Student: Which surface of bacterial 3-oxoacyl-ACP reductase does this 93-residue minibinder cover?

The target sequence is: MINFGSISGQRAEAGAAAYSATKGAVHAWTRSSAGAWGADNIRVNAILPAMHTPMSRTAGKHLNEEQLNERYWRNYHGIALGRDYGDPDKDLGPVMVFLASDASHFITGQLLPVDGGQTNVR

The starting binder is: HSLSSSGRGDIFPIVEMEDNTVTLDFYVVDDDGNVEVISFVFTDLTAETEKEIIKEMLEVSKELLKKFPPNSPYAPVLLAIMDVLEEMLEELQ

Predicted starting complex, target first:
């Protein structure tokens, strides 16, 4: 993986508004690019995963009961499939393979949440 | 720019947020089956609107382009990404 630019922080942590704005920008870019490049048979599909990382699993081992309950209601309660984030190897990898394969050749311009039916809390 | 002159392939943006870092990974698959990733990583992001995010993506893309070797196969892909960002920004004016 090549990691090029970073806007290193002189600010507080990224908030929900920044994430929501990023999702919107990527969605719009995905649709515009799919429209622009469809004639060349170039497909563009975005993925929004809700997946565990090694860091998120390790952090959970250090939480007390009150902190675990808060994390559950903040992060996992809204996920219909299992009330937990997914496993990237089991829950994301096969979807990426499908989208890269000819089985999805008529799918383009889509924003695909792979998130177990996650709802946003208002 | 058109991707047809530089190679072809599907593009899969993946948006991840972890520990208040937002990562945009653009997976690019060329006609030969090679997979490349162009990554935008935002830490401590202050942008809160789509327009601001598009502006930041464009600025980061310009800096990344300066780092590509002459005749890099990734430069045309990055330019194509930037073309769409520029059009979107004009539409939001």
């Amino acid at each position: 993986m090549i990691n090029f630019g970073s806007i290193s922080g002189q600010r507080a942590e990224a908030g929900a508004a920044a994430y929501s704005a990023t999702k919107g920008a990527v969605h719009a870019w995905t649709r515009s690019s799919a429209g622009a490049w469809g004639a060349d048979n170039i497909r563009v599909n975005a993925i929004l995963p809700a997946m565990h990382t090694p860091m998120s699993r390790t952090a959970g081992k250090h939480l007390n009961e009150e902190q675990l309950n808060e994390r559950y209601w903040r992060n996992y309660h809204g996920i219909a499939l299992g009330r937990d984030y997914g496993d990237p190897d089991k829950d994301l990898g096969p979807v990426m393979v499908f989208l890269a394969s000819d089985a999805s050749h008529f799918i383009t311009g889509q924003l695909l949440p792979v998130d177990g039916g996650q709802t946003n809390v208002r | 720019h058109s991707l047809s002159s530089s190679g072809r392939g599907d593009i899969f943006p993946i948006v991840e947020m972890e520990d208040n870092t937002v990562t945009l990974d653009f997976y690019v698959v060329d006609d030969d089956g090679n997979v490349e990733v162009i990554s935008f990583v935002f830490t401590d992001l202050t942008a809160e609107t789509e327009k601001e995010i598009i502006k930041e993506m464009l600025e980061v893309s310009k800096e990344l382009l300066k780092k590509f070797p002459p005749n890099s196969p990734y430069a045309p892909v990055l330019l194509a990404i930037m073309d769409v960002l520029e059009e979107m920004l004009e539409e939001l004016q």

Tutor: It covers a strand edge and the neighboring helices. The binder's first strand pairs with the backbone of target R43, N45 and I47, while its second strand and helices rest against a largely nonpolar face around target T22, V26, W29 and W37. All structures and binding outcomes here are computed predictions, not measurements.

Student: What does E18Q/E50L/E56R do?

Tutor: E18, on the binder's first strand, hydrogen-bonds to target T53. In its first helix, E50 touches target A21 and G24, while E56 has no steady partner. The calculation strongly disfavors this mutant against the starting design, our parent. No reliable pose emerges, so contacts cannot tell us which substitution is responsible.

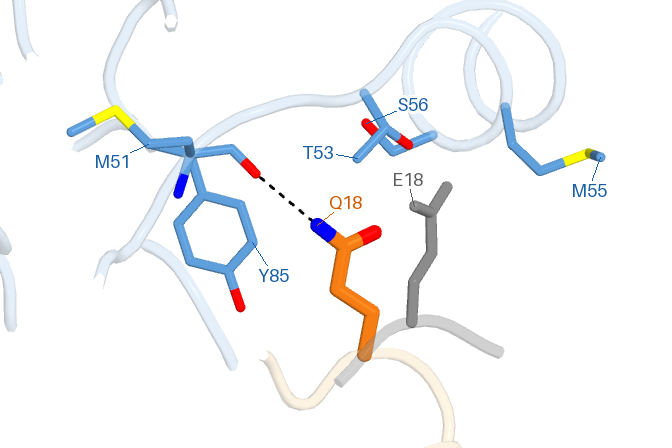
E18Q is shown near target M51, T53 and S56, with the old side chain gray, the new one orange and target residues blue. The close-ups each come from a single predicted structure, whose polar contacts are dashed; a bond that most other predictions lack is treated as absent in the text.

Student: And P13A/A80M/I81F?

Tutor: P13, in the pairing strand, touches target V26, W29, V44 and A46. In the second helix, A80 meets target W37 and I81 meets target W29. This mutant is favored and becomes the parent. The pose shifts: A13 adds a backbone hydrogen bond to target N45, M80 reaches target W29, S32 and S33, and F81 lies against target A25 and W29. Alanine supplies the backbone NH that proline lacks, and the larger helix residues probably improve packing, though their contributions cannot be separated.

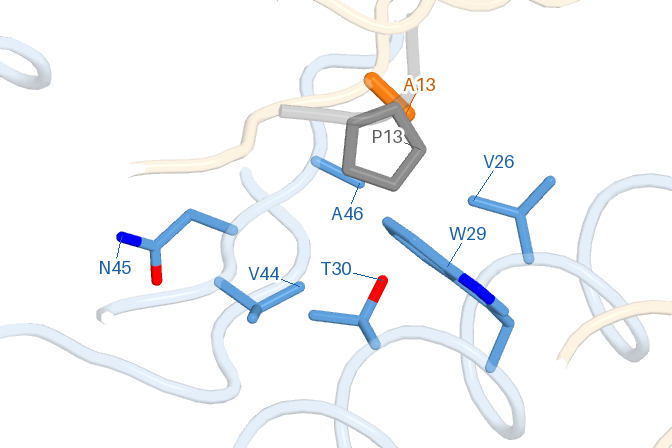
P13A is shown with target V26, W29, N45 and A46.

Student: What about A13L/A47G?

Tutor: A13 pairs with target N45 and I47 and touches A46; binder loop residue A47 grazes target A17. The calculation is indifferent, so the parent stays. L13 keeps the pairing and reaches target V26 and W29, but binder I11 and L24 lose contacts with those residues. The extra bulk seems merely to redistribute packing.

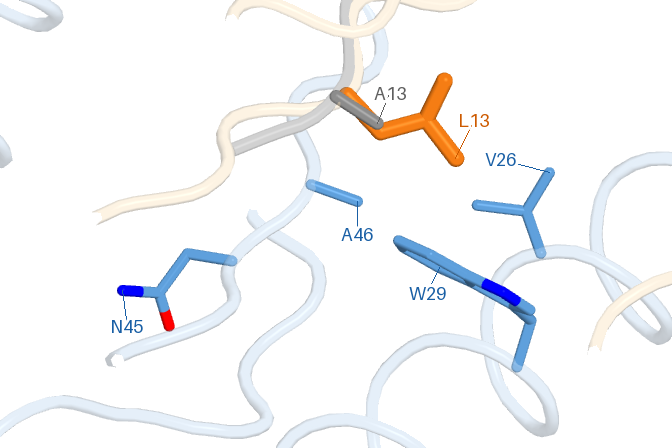
A13L is shown among target V26, W29, N45 and A46.

Student: How does F26Y/E50A fare?

Tutor: F26, on the second strand, leans on target W29. E50 now hydrogen-bonds to target S20 and touches A21. The pair is strongly disfavored, with no dependable placement. A hydroxyl in nonpolar surroundings could be costly, as could the lost hydrogen bond.

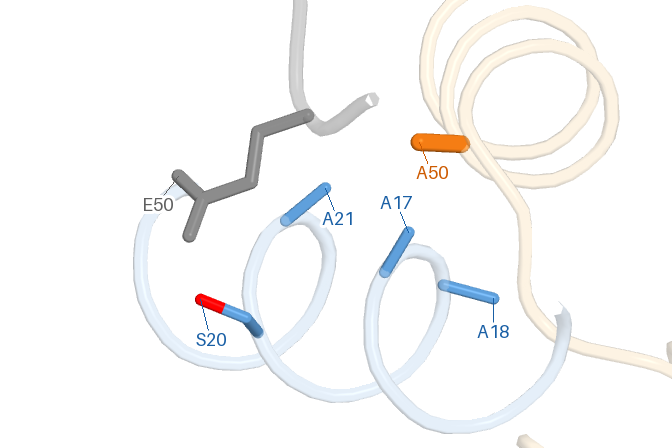
E50A is laid onto the parent's pose near target S20 and A21.

Student: What happens with M17S/E50N/M57A?

Tutor: M17, on the first strand, touches target A18 and Y19. In the first helix, E50 bonds to target S20 and M57 brushes target T22. The calculation disfavors this mutant. S17 retains only target Y19, N50 only target A21, and A57 has no steady contact. The shorter side chains probably cover this helix less well.

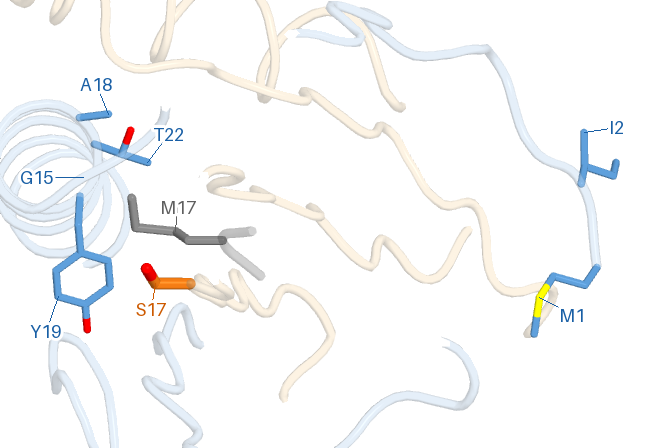
M17S is shown beside target G15, A18, Y19 and T22.

Student: And E18Q/E50A together?

Tutor: In this parent E18 only skims target M55, while E50 contacts target S20 and A21. The combination is disfavored. In a shifted pose, Q18 bonds to the backbone of target M51 and touches Y85, but A50 hardly reaches target A21, and binder M17 and L45 both leave target A18. The new bond apparently fails to offset these losses.

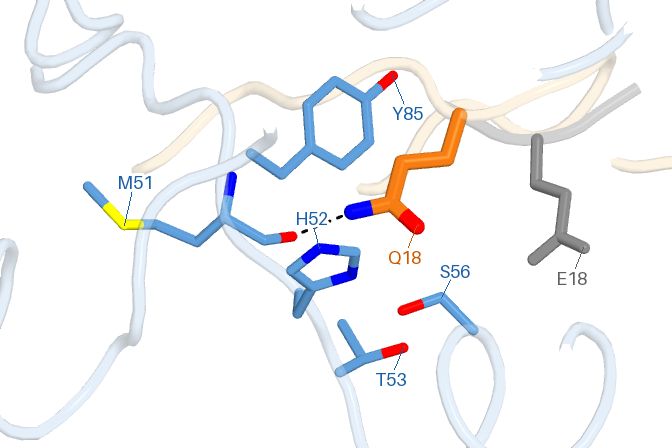
E18Q is shown near target M51 and Y85, with the parent laid onto the new pose.

Student: What does A13K/L24I give?

Tutor: A13 sits in the strand pairing against target A46, and second-strand L24 touches target V26. This mutant is heavily disfavored and cannot be placed with confidence. Since position 13 accepts leucine, burying lysine's charge is a likelier problem than size, although isoleucine at 24 may contribute.

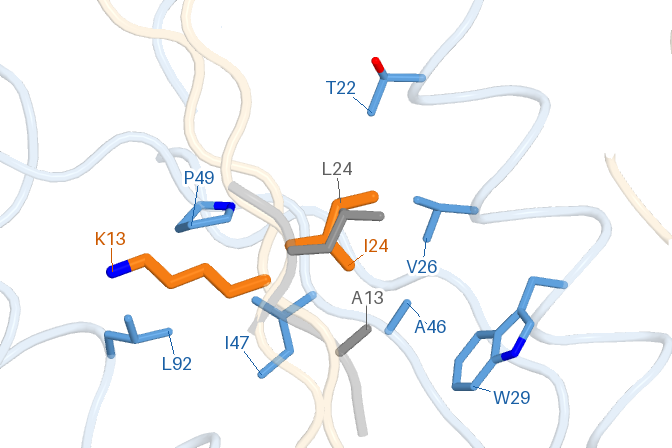
A13K/L24I is laid onto the parent's pose near target V26, W29 and A46.

Student: How about G9L/E16Q?

Tutor: Both lie on the first strand, where G9 pairs with target R43 and E16 currently lacks a steady contact. The calculation favors this mutant, making it the parent. The pose shifts, and L9 adds backbone pairing with target N41 and packing against I42. Q16 touches target P49 and bonds to the backbone of M51. Binder H1 and L3 also engage target W37. The strand seems better secured at both ends, even though binder E50 loses its bond to target S20.

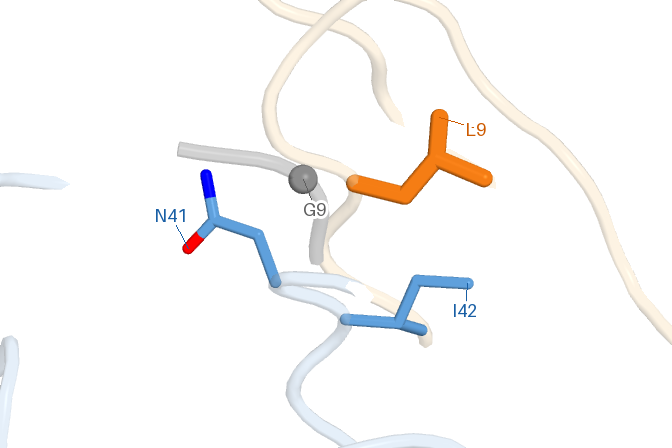
G9L is shown with target N41 and I42.

Student: What comes of R8K/E18L?

Tutor: Loop residue R8 forms a salt bridge with target D102, bonds to the backbone of A100 and touches N41, but lies near the target's positive R43. E18 now bridges to target R71 and touches S56 and Y85. The mutant is neither favored nor disfavored, and the parent stays. K8 keeps only target N41, while L18 rests on target T53 and Y85. Those salt bridges appear dispensable, or their loss is compensated.

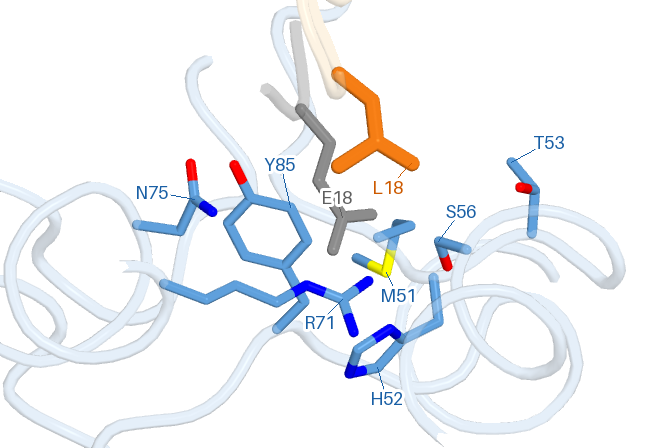
E18L is shown near target T53, S56, R71 and Y85.

Student: And D19T/S39Y/F42I?

Tutor: Loop residue D19 makes a salt bridge with target R74 and a hydrogen bond with N75. On the third strand, S39 grazes the target's first residues and F42 grazes target T22. The calculation strongly disfavors the set. T19 and I42 have no steady contacts, Y39 only brushes target F4 and G5, and the shifted binder's N-terminal loop leaves target W37. Both the lost polar contacts and the displacement may matter.

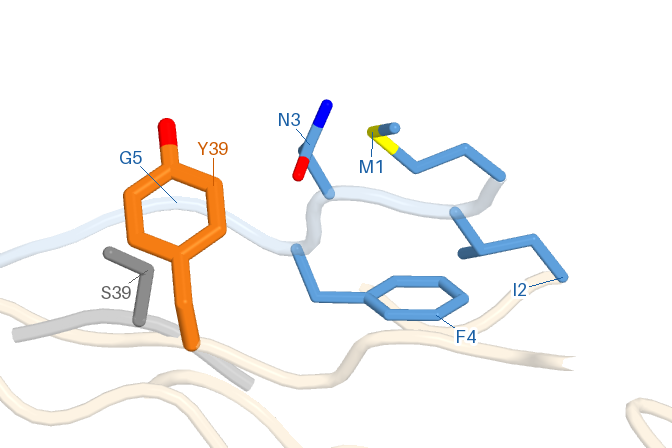
S39Y is shown beside target M1 through G5.

Student: What about V22W/L45I?

Tutor: Second-strand V22 nestles against target A18, Y19 and T22, and loop residue L45 also touches target A18. This pair is strongly disfavored, leaving no trustworthy pose. Tryptophan is plausibly too large for the space valine fills, though its effect is not isolated.

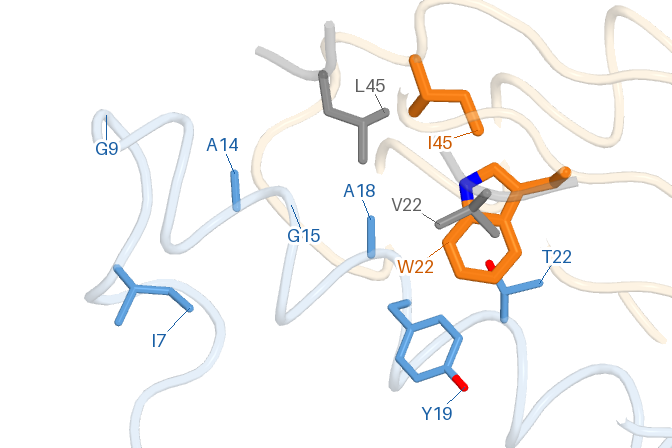
V22W/L45I is laid onto the parent's pose near target A18, Y19 and T22.

Student: How does I14L/F42Y/L64D compare?

Tutor: First-strand I14 contacts target P49 and M96. F42 lightly touches target T22, and first-helix L64 skims target F4. The mutant is disfavored by the calculation. L14 meets target I47 and M96, while Y42 and D64 have no steady partners. As the pose shifts, binder V15 loses target Y19 and T22, suggesting a less well seated strand.

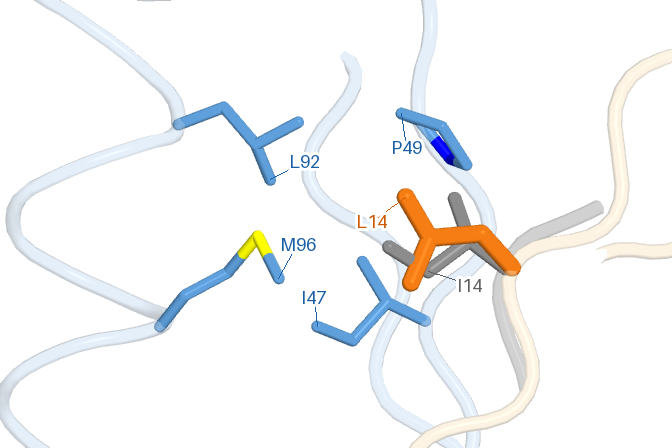
I14L is shown with target I47, P49, L92 and M96.

Student: What does Q16A/M57Q do?

Tutor: Q16 touches target P49 and bonds to M51, while binder M57 now rests on target T22. The calculation disfavors this by a wide margin. A16 keeps the packing but loses the hydrogen bond, Q57 loses steady contact, and the N-terminal loop releases target W37 and I42. Either the missing bond or the added polarity at 57 could be responsible.

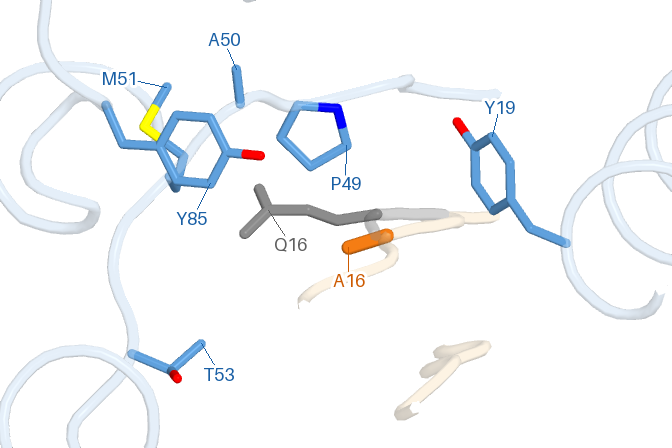
Q16A is shown near target P49, A50 and M51.

Student: And N20Q/D44R/L45Y?

Tutor: All sit in binder loops. N20 grazes target R11, A12 and G15; D44 touches target S8 and pairs with the backbone of G9; L45 meets target A18. This mutant is strongly disfavored. Y45 spreads over target A12, E13, A14 and A18, but Q20 makes only glancing contact and R44 none that persists. The larger residues may push the binder out of position, since its N-terminal loop loses target W37.

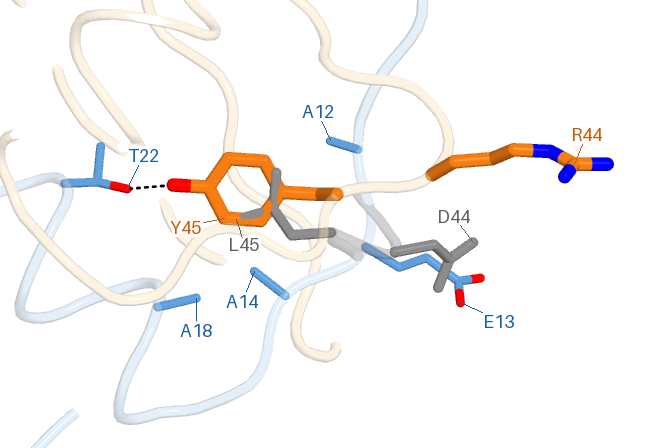
D44R/L45Y is shown near target A12, E13, A14 and A18, with the parent laid onto the new pose.

Student: What happens with V22A/M57I/K67M?

Tutor: V22 contacts target A18, Y19 and T22. In the first helix, M57 touches target T22 and K67 brushes target F4. The calculation heavily disfavors the trio. The pose shifts, and none of the new residues holds a steady contact. Lost packing around target T22 is a plausible cause.

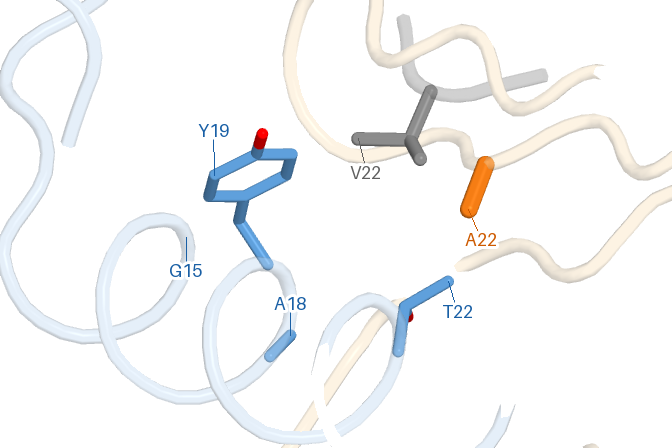
V22A is shown with target G15, A18, Y19 and T22.

Student: How about L24V/F26A/S39N?

Tutor: L24 touches target T22 and V26, F26 touches target W29, and S39 skims the target's N-terminus. The calculation shows no clear preference, so the parent remains. In a shifted pose, V24 keeps target V26, while A26 and N39 lack steady contacts. The ring at 26 thus seems dispensable, perhaps offset by binder I14 reaching target I47 and binder V29 reaching target A100.

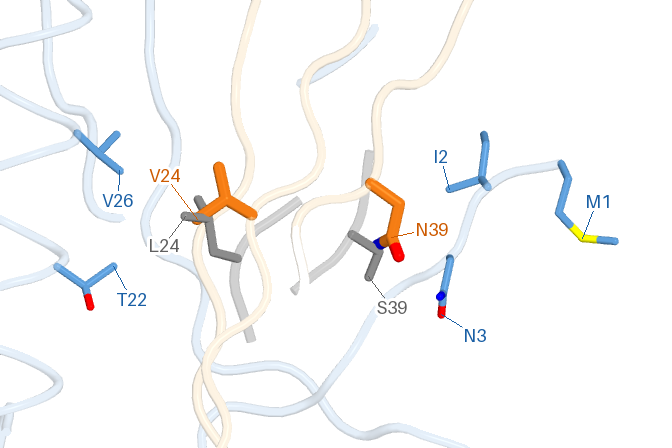
L24V/S39N is shown with target M1, I2, N3, T22 and V26.

Student: What does L3M/F12I/V15L give?

Tutor: Loop residue L3 touches target W37 and I42. On the first strand, F12 meets target L99 and A100, and V15 meets target Y19, T22, V26 and L48. This mutant is favored and becomes the parent. M3 keeps the same partners, I12 contacts target I47, M96 and L99, and L15 trades target V26 for K23 while preserving its backbone pairing. Better nonpolar fit is a reasonable inference, with no single substitution isolated.

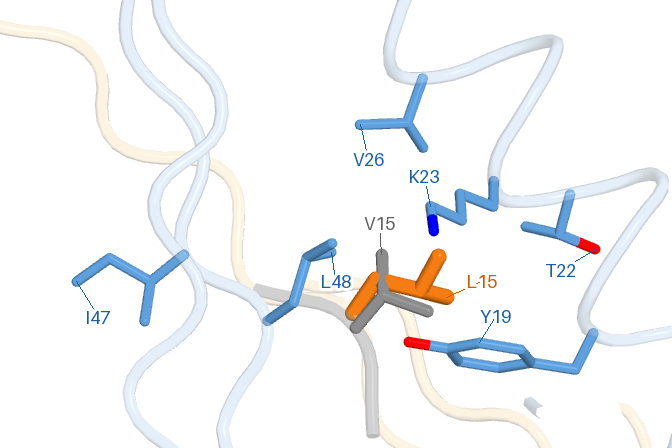
V15L is shown among target Y19, T22, K23, V26 and L48.

Student: Which design is best overall?

Tutor: The one carrying L3M/G9L/F12I/P13A/V15L/E16Q/A80M/I81F. The calculation strongly favors it over the start, and its interface is confidently predicted.

Its sequence is: HSMSSSGRLDIIAILQMEDNTVTLDFYVVDDDGNVEVISFVFTDLTAETEKEIIKEMLEVSKELLKKFPPNSPYAPVLLMFMDVLEEMLEELQ

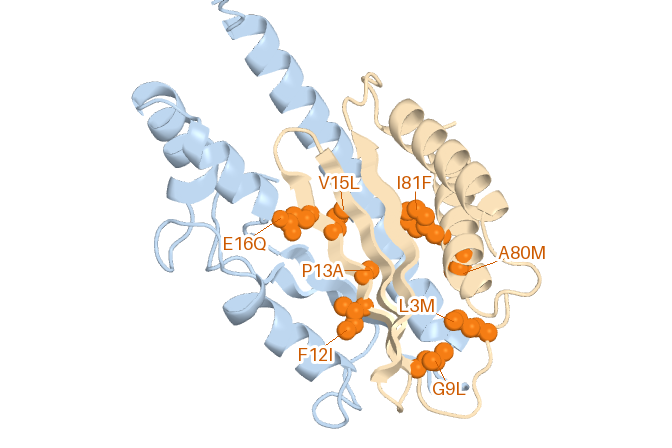
The final complex has the target in pale blue, the binder in pale orange and the side chains that differ from the start as orange spheres.

Student: So what does this target want from a binder?

Tutor: The predictions favor a strand paired along target N41 to I47, with a free backbone NH and a nonpolar side chain at binder position 13. They favor aliphatic residues at binder positions 9, 11, 12, 14 and 15, and glutamine at 16 to reach the backbone of target M51. Around that strand, the favored design has M3 against target W37, M80 and F81 against target W29, and V22 and M57 against target T22.

Binder positions 8 and 18 appear not to need their salt bridges. The predictions argue against lysine at 13, very large or very small residues at 22, and bulkier residues in the loop at 44 and 45. Because the substitutions come in groups, each of these single-position preferences remains an inference.